Biochemist: The target is an HTH LytTR-type domain-containing protein from Bacteroidota, possibly just one domain of it: MNAYLFIHYDRKFIRIRLDEILYVFAEGQRSKIVTGNATYLPHLQIGKLEKCLPPDHFLRINRSTIVPLDKITWFTKEEVSVNGQVIGIGGRYLDDLKGRICLPMFCAELK

The starting nanobody is: EVQLVESGGGVVQPGGSLRLSCVASRIILSKNFIAWYRQTPGNQRDWLATIYPGGGTKYADSVKGRFTVSRDNAKNTVYLQMNSLRPEDTALYYCRDLIGDYWGQGTLVTVSS

In silico complex, binder last:
């Protein structure tokens, strides 16, 4: 299923494919949505945008950043690598990431 | 302050080739998504190509096979090689950092006999 998000930007409702989103960054009262061929800056706070994104495909990793889970390549207690960018992960957000990603060690501990 | 500067534009005959450069200050291009766009008067900027941090590339259908984007990490420079140029390729060409949302001022390419 090809999921889409519509944003109001530049006086239009613009369709954005969820699988093309590389990052979402907070920027004041706006959210910066970065895709492989464009960057959009809708007047929508990151917390509201987070609620519009499917929680099984996107994760907020700090106060200012949402990333697609399927584009994470590695993480530590302090950092997440997404499409070649290393971004700091906030302490409370690390637990959310561990709960979303099934690792052999973490899955065994849950059971 | 972050600056992107395009160069290499000029006048070229149909069928010719041209290589554009995008040089950056205060950002590392190999860690960013760098895109090329072009714009004709009265129209929106059209996306042409993107080079990814790992070196992967993506092209608009309109230029696939004729244009190639590449990067020289030592010079912090991204290139757009344009081959088999046509009069409709006449435009102002821009590079853009997609994460920072920075644009260059553009370099003019004119294809005419």
């Amino acid at each position: 299923m090809n999921a889409y998000l519509f944003i109001h930007y530049d006086r239009k409702f613009i369709r954005i494919r969820l699988d093309e989103i590389l990052y979402v960054f907070a920027e004041g009262q706006r959210s910066k949505i970065v895709t492989g061929n464009a960057t959009y800056l809708p007047h929508l706070q990151i917390g509201k945008l987070e609620k519009c994104l499917p929680p099984d495909h996107f994760l907020r990793i700090n106060r200012s950043t949402i990333v697609p889970l399927d584009k994470i390549t590695w993480f530590t207690k302090e950092e997440v690598s997404v499409n070649g960018q290393v971004i700091g992960i906030g302490g409370r957000y690390l637990d959310d990431l561990k709960g979303r990603i099934c690792l052999p060690m973490f899955c065994a501990e849950l059971k | 302050e972050v600056q992107l500067v395009e160069s290499g534009g000029g006048v070229v005959q149909p069928g010719g080739s041209l290589r554009l450069s995008c040089v950056a200050s205060r950002i590392i291009l190999s860690k960013n998504f760098i895109a090329w766009y072009r714009q004709t008067p009265g129209n929106q900027r059209d996306w042409l190509a993107t080079i990814y941090p790992g070196g992967g590339t993506k092209y608009a259908d309109s230029v696939k096979g004729r244009f190639t984007v590449s990067r020289d990490n030592a010079k912090n420079t991204v290139y757009l090689q344009m081959n088999s140029l046509r009069p409709e390729d006449t435009a102002l060409y821009y590079c853009r950092d997609l994460i920072g949302d920075y644009w260059g001022q553009g370099t003019l390419v004119t294809v005419s006999s």

Structural biologist: All structures and binding outcomes here are computed, with no experiment behind them.

Biochemist: Numbering sequentially along each chain, what does Arg96Lys/Leu98Val/Ile99Pro do in the binder's CDR3?

Structural biologist: Predicted binding is much weaker than at the start, with no reliable pose. Originally, Arg96 hydrogen-bonds to the backbone of target Thr39, while Leu98 and Ile99 use their own backbones to bond to target Thr39 and Lys32. Proline lacks an amide hydrogen and could disrupt that arrangement, but no mutation is isolated.

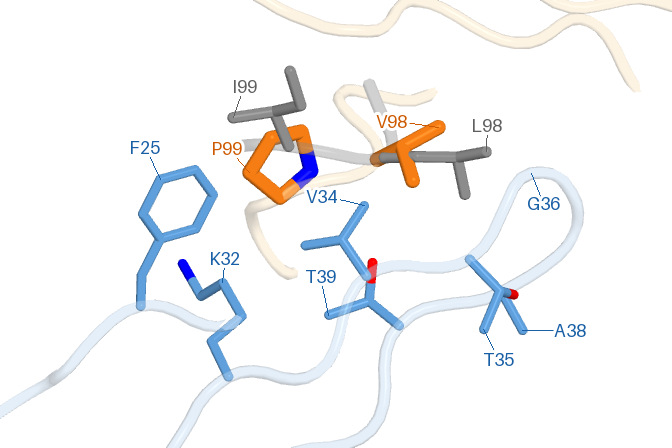
Leu98Val and Ile99Pro near target Lys32, Ala38 and Thr39, with old side chains gray, new ones orange and target residues blue. The close-ups each come from a single predicted structure, whose polar contacts are dashed; some don't hold up in repeat predictions, and the text doesn't count them.

Biochemist: What about Tyr52Ala/Thr57Leu/Asp101Asn?

Structural biologist: This is a better predicted binder and becomes the current lead. In CDR2, Tyr52 only grazed target Gly36, and neither Ala52 nor either residue at 57 makes a lasting contact. In CDR3, Asn101 rests against target Thr39 as aspartate did, without the charge. These contacts don't explain the gain.

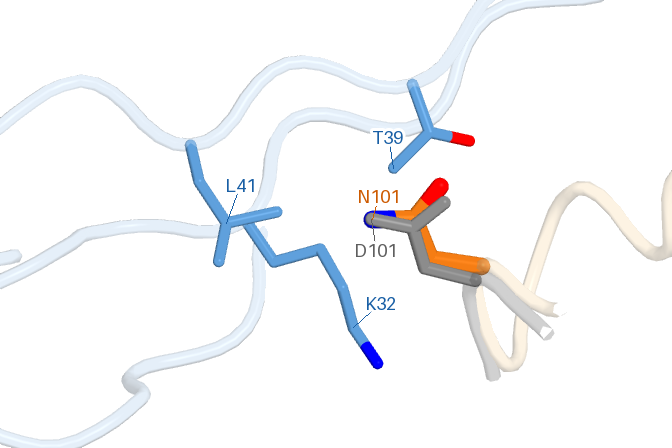
Asp101Asn beside target Lys32, Thr39 and Leu41.

Biochemist: And Leu98Tyr/Ile99Gly?

Structural biologist: Predicted affinity decreases sharply, and the pose becomes uncertain. Leu98 lay against target Gly36, Asn37 and Ala38, and Ile99 against target Tyr23 and Gln85. Tyrosine may be too bulky, while glycine removes a side chain and loosens the loop. Either could be responsible.

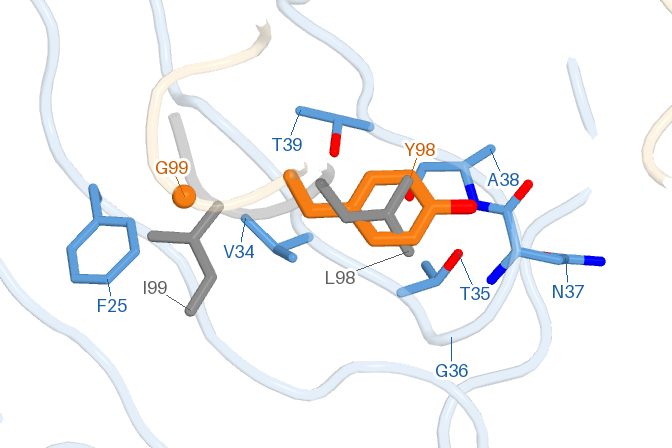
Leu98Tyr and Ile99Gly near target Gly36, Asn37 and Ala38, overlaid on the lead's pose.

Biochemist: How does Lys31Tyr fare in CDR1?

Structural biologist: It is predicted to be very damaging, leaving no dependable complex. In the starting design, Lys31 bonds to target Gln85 through its backbone. Tyrosine could do the same, so that contact doesn't explain the loss.

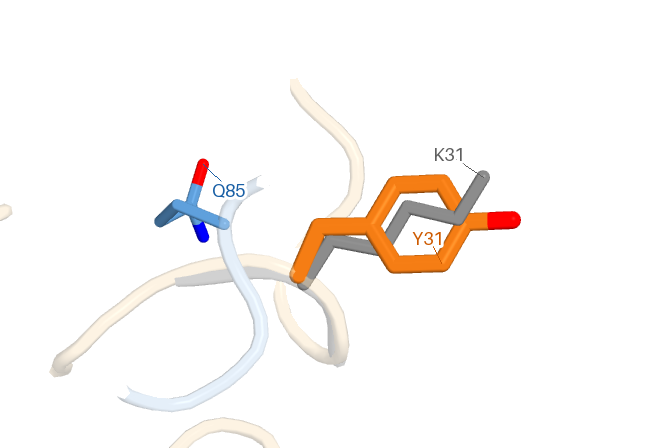
Lys31Tyr near target Gln85, overlaid on the lead's pose.

Biochemist: What comes of Asn32Ser/Phe33Trp/Gly100Leu?

Structural biologist: A far poorer predicted binder, with no settled pose. Binder Asn32 and Gly100 only brushed target Gln85 and Lys32, respectively, whereas Phe33 sat against target Leu22, Tyr23 and Asn83. Tryptophan might crowd that patch, or leucine might restrict a bend that glycine allows.

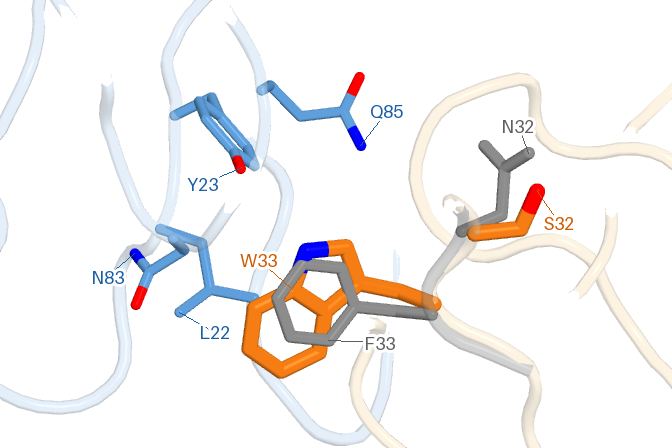
Phe33Trp and Asn32Ser near target Leu22, Tyr23, Asn83 and Gln85, overlaid on the lead's pose.

Biochemist: What does Ile99Asn do?

Structural biologist: It is predicted to diminish binding greatly, and no convincing pose emerges. Asparagine replaces a hydrophobic contact with target Tyr23 and Gln85 by a polar amide, which presumably finds no compensating interaction in this particular design.

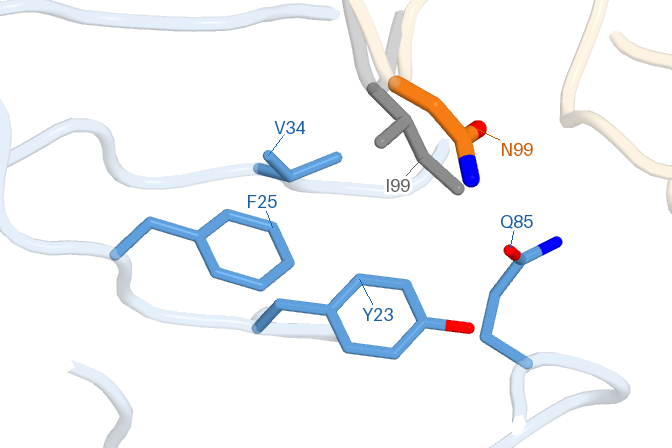
Ile99Asn near target Tyr23, Phe25 and Gln85, overlaid on the lead's pose.

Biochemist: And Phe33Tyr?

Structural biologist: Predicted binding is stronger, so this becomes the current lead. The CDR1 ring still lies against Leu22 and Tyr23 on a target strand, and the residue now hydrogen-bonds to the backbone of Asn83 in a target loop. The added hydroxyl probably supplies a polar anchor while preserving the hydrophobic fit.

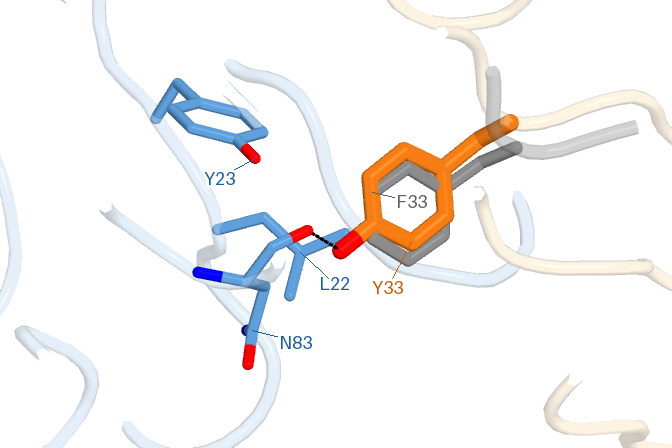
Phe33Tyr beside target Leu22, Tyr23 and Asn83.

Biochemist: How about Ala52Tyr/Gly54Ser/Asn101Asp?

Structural biologist: Predicted affinity decreases, so the current lead stands. Tyr52 skims target Gly36, position 54 has no persistent contact before or after, and Asp101 keeps the contact with target Thr39. The restored charge or the lost glycine flexibility could matter, but the contacts offer no clear cause.

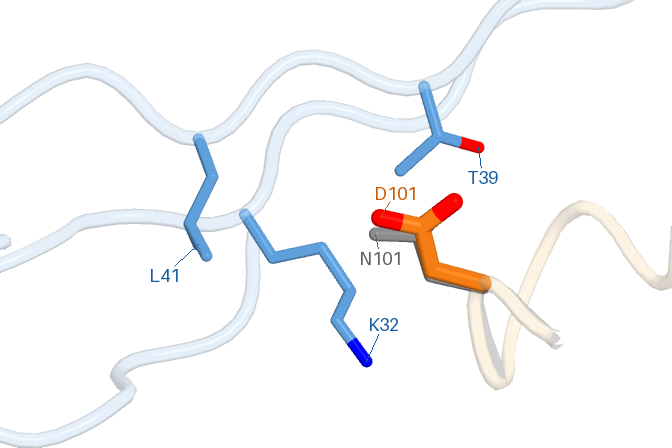
Asn101Asp beside target Lys32, Thr39 and Leu41.

Biochemist: What happens with Tyr33Trp/Thr50Leu?

Structural biologist: The pair is predicted to be severely damaging, and the binder can't be placed reliably. Tyr33 bonded to the backbone of target Asn83, and Thr50 in CDR2 to that of target Gly36. Both replacements are larger and lack a hydroxyl, so lost bonds and crowding are plausible causes.

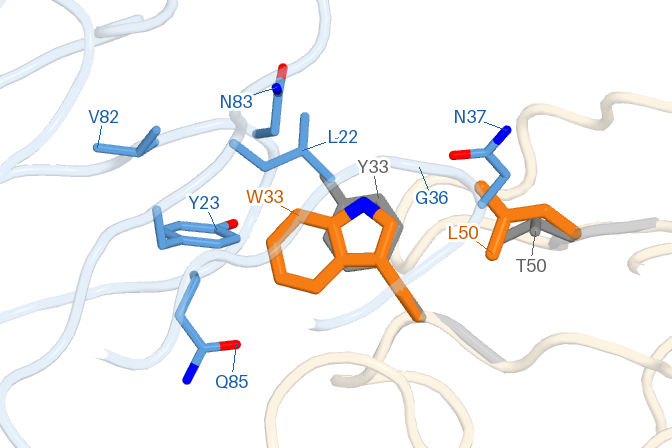
Tyr33Trp and Thr50Leu near target Tyr23, Gly36 and Asn83, overlaid on the lead's pose.

Biochemist: And Ala52Tyr alone?

Structural biologist: It is predicted to be tolerated, with essentially no change, and isn't carried forward. Alanine made no lasting contact, and tyrosine only brushes target Gly36 and Asn83. A salt bridge appears between binder Lys58 and Glu20 on a target helix, without net benefit. This suggests that the earlier loss with Ala52Tyr/Gly54Ser/Asn101Asp involved at least one of the other two mutations.

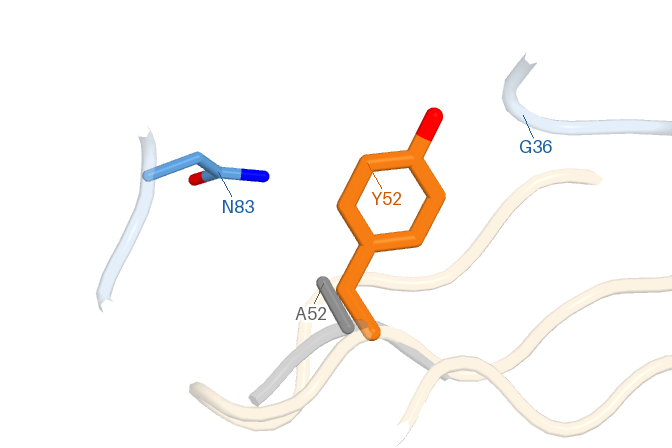
Ala52Tyr beside target Gly36 and Asn83.

Biochemist: What does Ile99Asn do now that Tyr33 is present?

Structural biologist: Predicted binding is again much weaker, with no trustworthy pose. Here Ile99 lay against target Tyr23, Phe25 and Gln85. Tyr33 alone apparently can't make up for losing that packing.

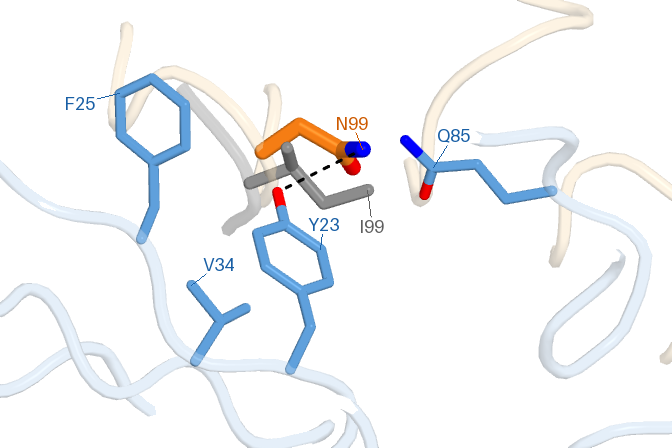
Ile99Asn near target Tyr23, Phe25, Val34 and Gln85.

Biochemist: And Ala52Tyr/Ile99Asn?

Structural biologist: Together they are predicted to boost binding, giving a new current lead. Asn99 gives up isoleucine's contacts with target Phe25 and Gln85, but hydrogen-bonds to target Tyr23 while resting against it, and keeps the backbone bond to target Lys32. Tyr52 now packs against target Asn83. Binder Tyr33 also packs there, and bonds to target Gln85 and the Val82 backbone. Meanwhile, binder Arg96 eases off target Thr39, and Leu98 off target Gly36 and Asn37.

On the same background, neither mutation helped alone. I infer that Tyr52 supports a shifted fit in which the asparagine's amide finds a partner.

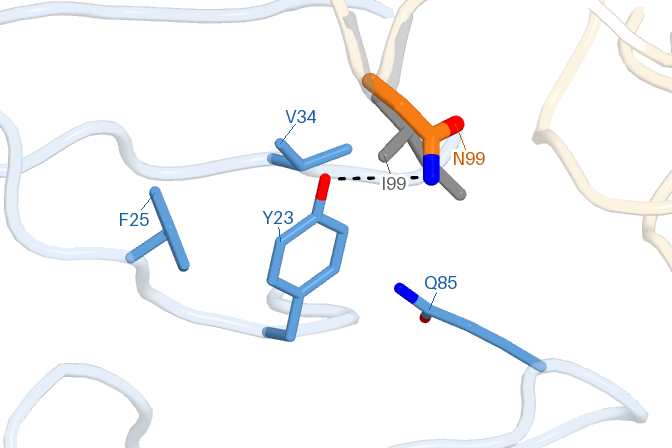
Ile99Asn beside target Tyr23, Phe25, Val34 and Gln85.

Biochemist: Where does Pro53Tyr/Leu98Met/Gly100Val leave things?

Structural biologist: With a much poorer predicted binder and an unresolved pose. Pro53 in CDR2 sat against target Gly84 and Gln85, Leu98 against target Ala38, and Gly100 just reached target Lys32. Replacing proline and glycine could reshape both loops, though the effects can't be separated.

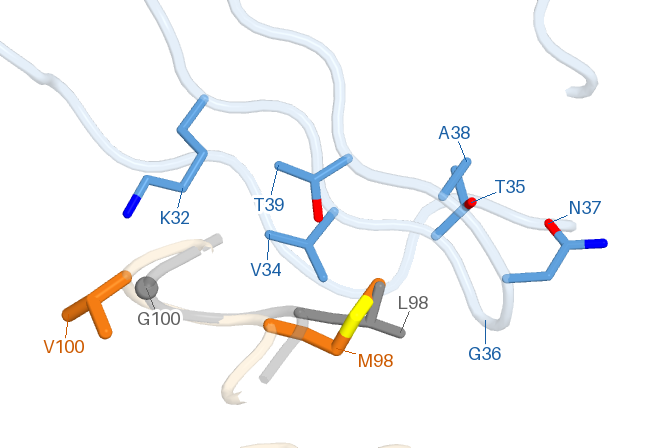
Leu98Met and Gly100Val near target Lys32, Ala38 and Thr39.

Biochemist: What about Thr50Lys/Leu98Ser/Asn99Gln?

Structural biologist: Predicted affinity decreases steeply, with no credible pose. Lysine replaces the short hydroxyl side chain bonded to target Gly36, serine offers less surface to target Ala38, and glutamine's extra carbon may push the amide past target Tyr23. Any of these could contribute.

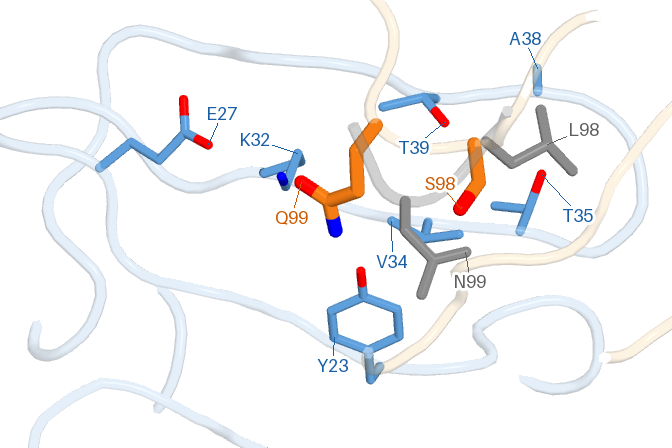
Leu98Ser and Asn99Gln near target Tyr23, Ala38 and Thr39, overlaid on the lead's pose.

Biochemist: And Tyr33His/Arg96Phe?

Structural biologist: That is predicted to diminish binding heavily, leaving the pose in doubt. Histidine may be too short to reproduce Tyr33's bonds to target Val82 and Gln85. Arg96 only grazed target Ala38 and Thr39, but a role for its charge can't be excluded.

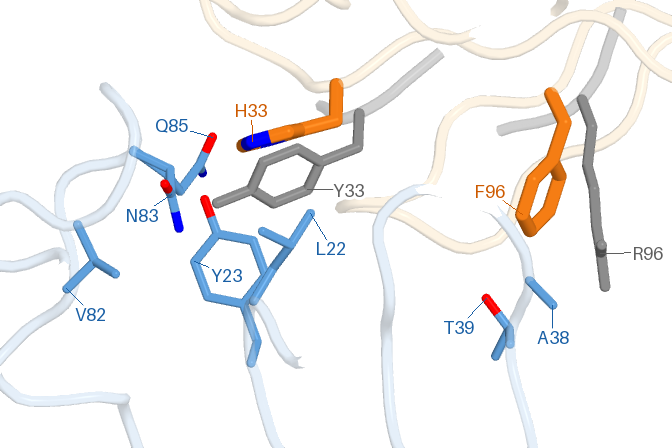
Tyr33His and Arg96Phe near target Tyr23, Thr39, Val82 and Gln85.

Biochemist: What does Asn101Asp do by itself?

Structural biologist: Predicted binding is far weaker, and no stable pose is found. Asn101 rested against target Thr39, and aspartate is nearly the same shape, so the neutral amide seems preferable. That fits the earlier designs that changed this position. However, Asp101 kept the Thr39 contact in those backgrounds, and the contacts don't explain so large a drop.

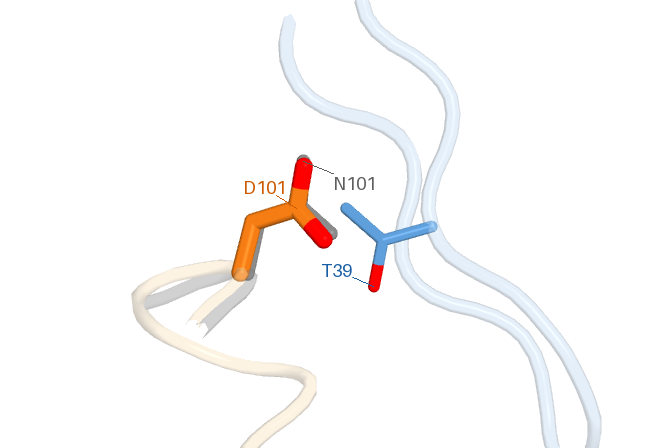
Asn101Asp near target Thr39, overlaid on the lead's pose.

Biochemist: Which design is best overall?

Structural biologist: The one produced by Ala52Tyr/Ile99Asn. It differs from the start by Phe33Tyr/Thr57Leu/Ile99Asn/Asp101Asn, with the original Tyr52 restored. It is a far better predicted binder, although confidence in its interface is only moderate.

Its sequence is: EVQLVESGGGVVQPGGSLRLSCVASRIILSKNYIAWYRQTPGNQRDWLATIYPGGGLKYADSVKGRFTVSRDNAKNTVYLQMNSLRPEDTALYYCRDLNGNYWGQGTLVTVSS

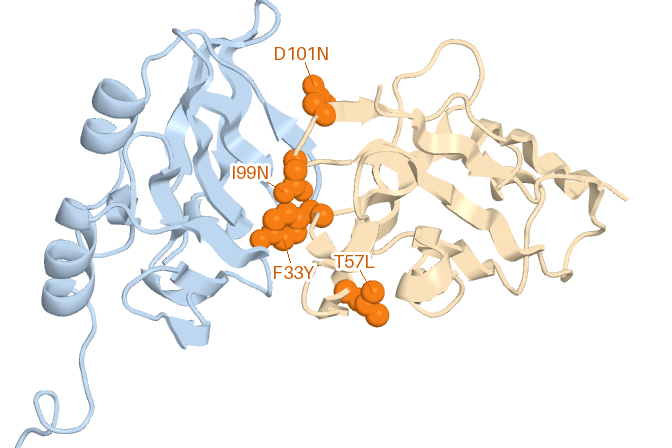
The whole final complex, with the target pale blue, the binder pale orange and side chains that differ from the start as orange spheres.

Biochemist: So what does this target want from a binder?

Structural biologist: The predictions favor tyrosine at binder position 33, with its ring against target Leu22 and Tyr23 and hydrogen bonds to target Val82 and Gln85. Binder Tyr52, Pro53 and Gly54 cover the target's Asn83 loop, with Gly54 bonding backbone to backbone. Binder Thr50 and framework Tyr37 bond to the backbones of target Gly36 and Asn37, framework Trp47 packs against that asparagine, and Lys58 pairs with target Glu20. Leu57 has no demonstrated role.

In CDR3, they favor keeping Leu98 against target Ala38, the backbone bonds to target Thr39 and Lys32, and a neutral asparagine at 101. Asparagine at 99 is favored only alongside Tyr52; with Ala52, isoleucine does much better.

They argue against Tyr31 and Asp101. Tryptophan or histidine at 33, larger residues at 50, and replacements for Pro53, Arg96, Leu98 or Gly100 also look risky, though those appear only in combinations.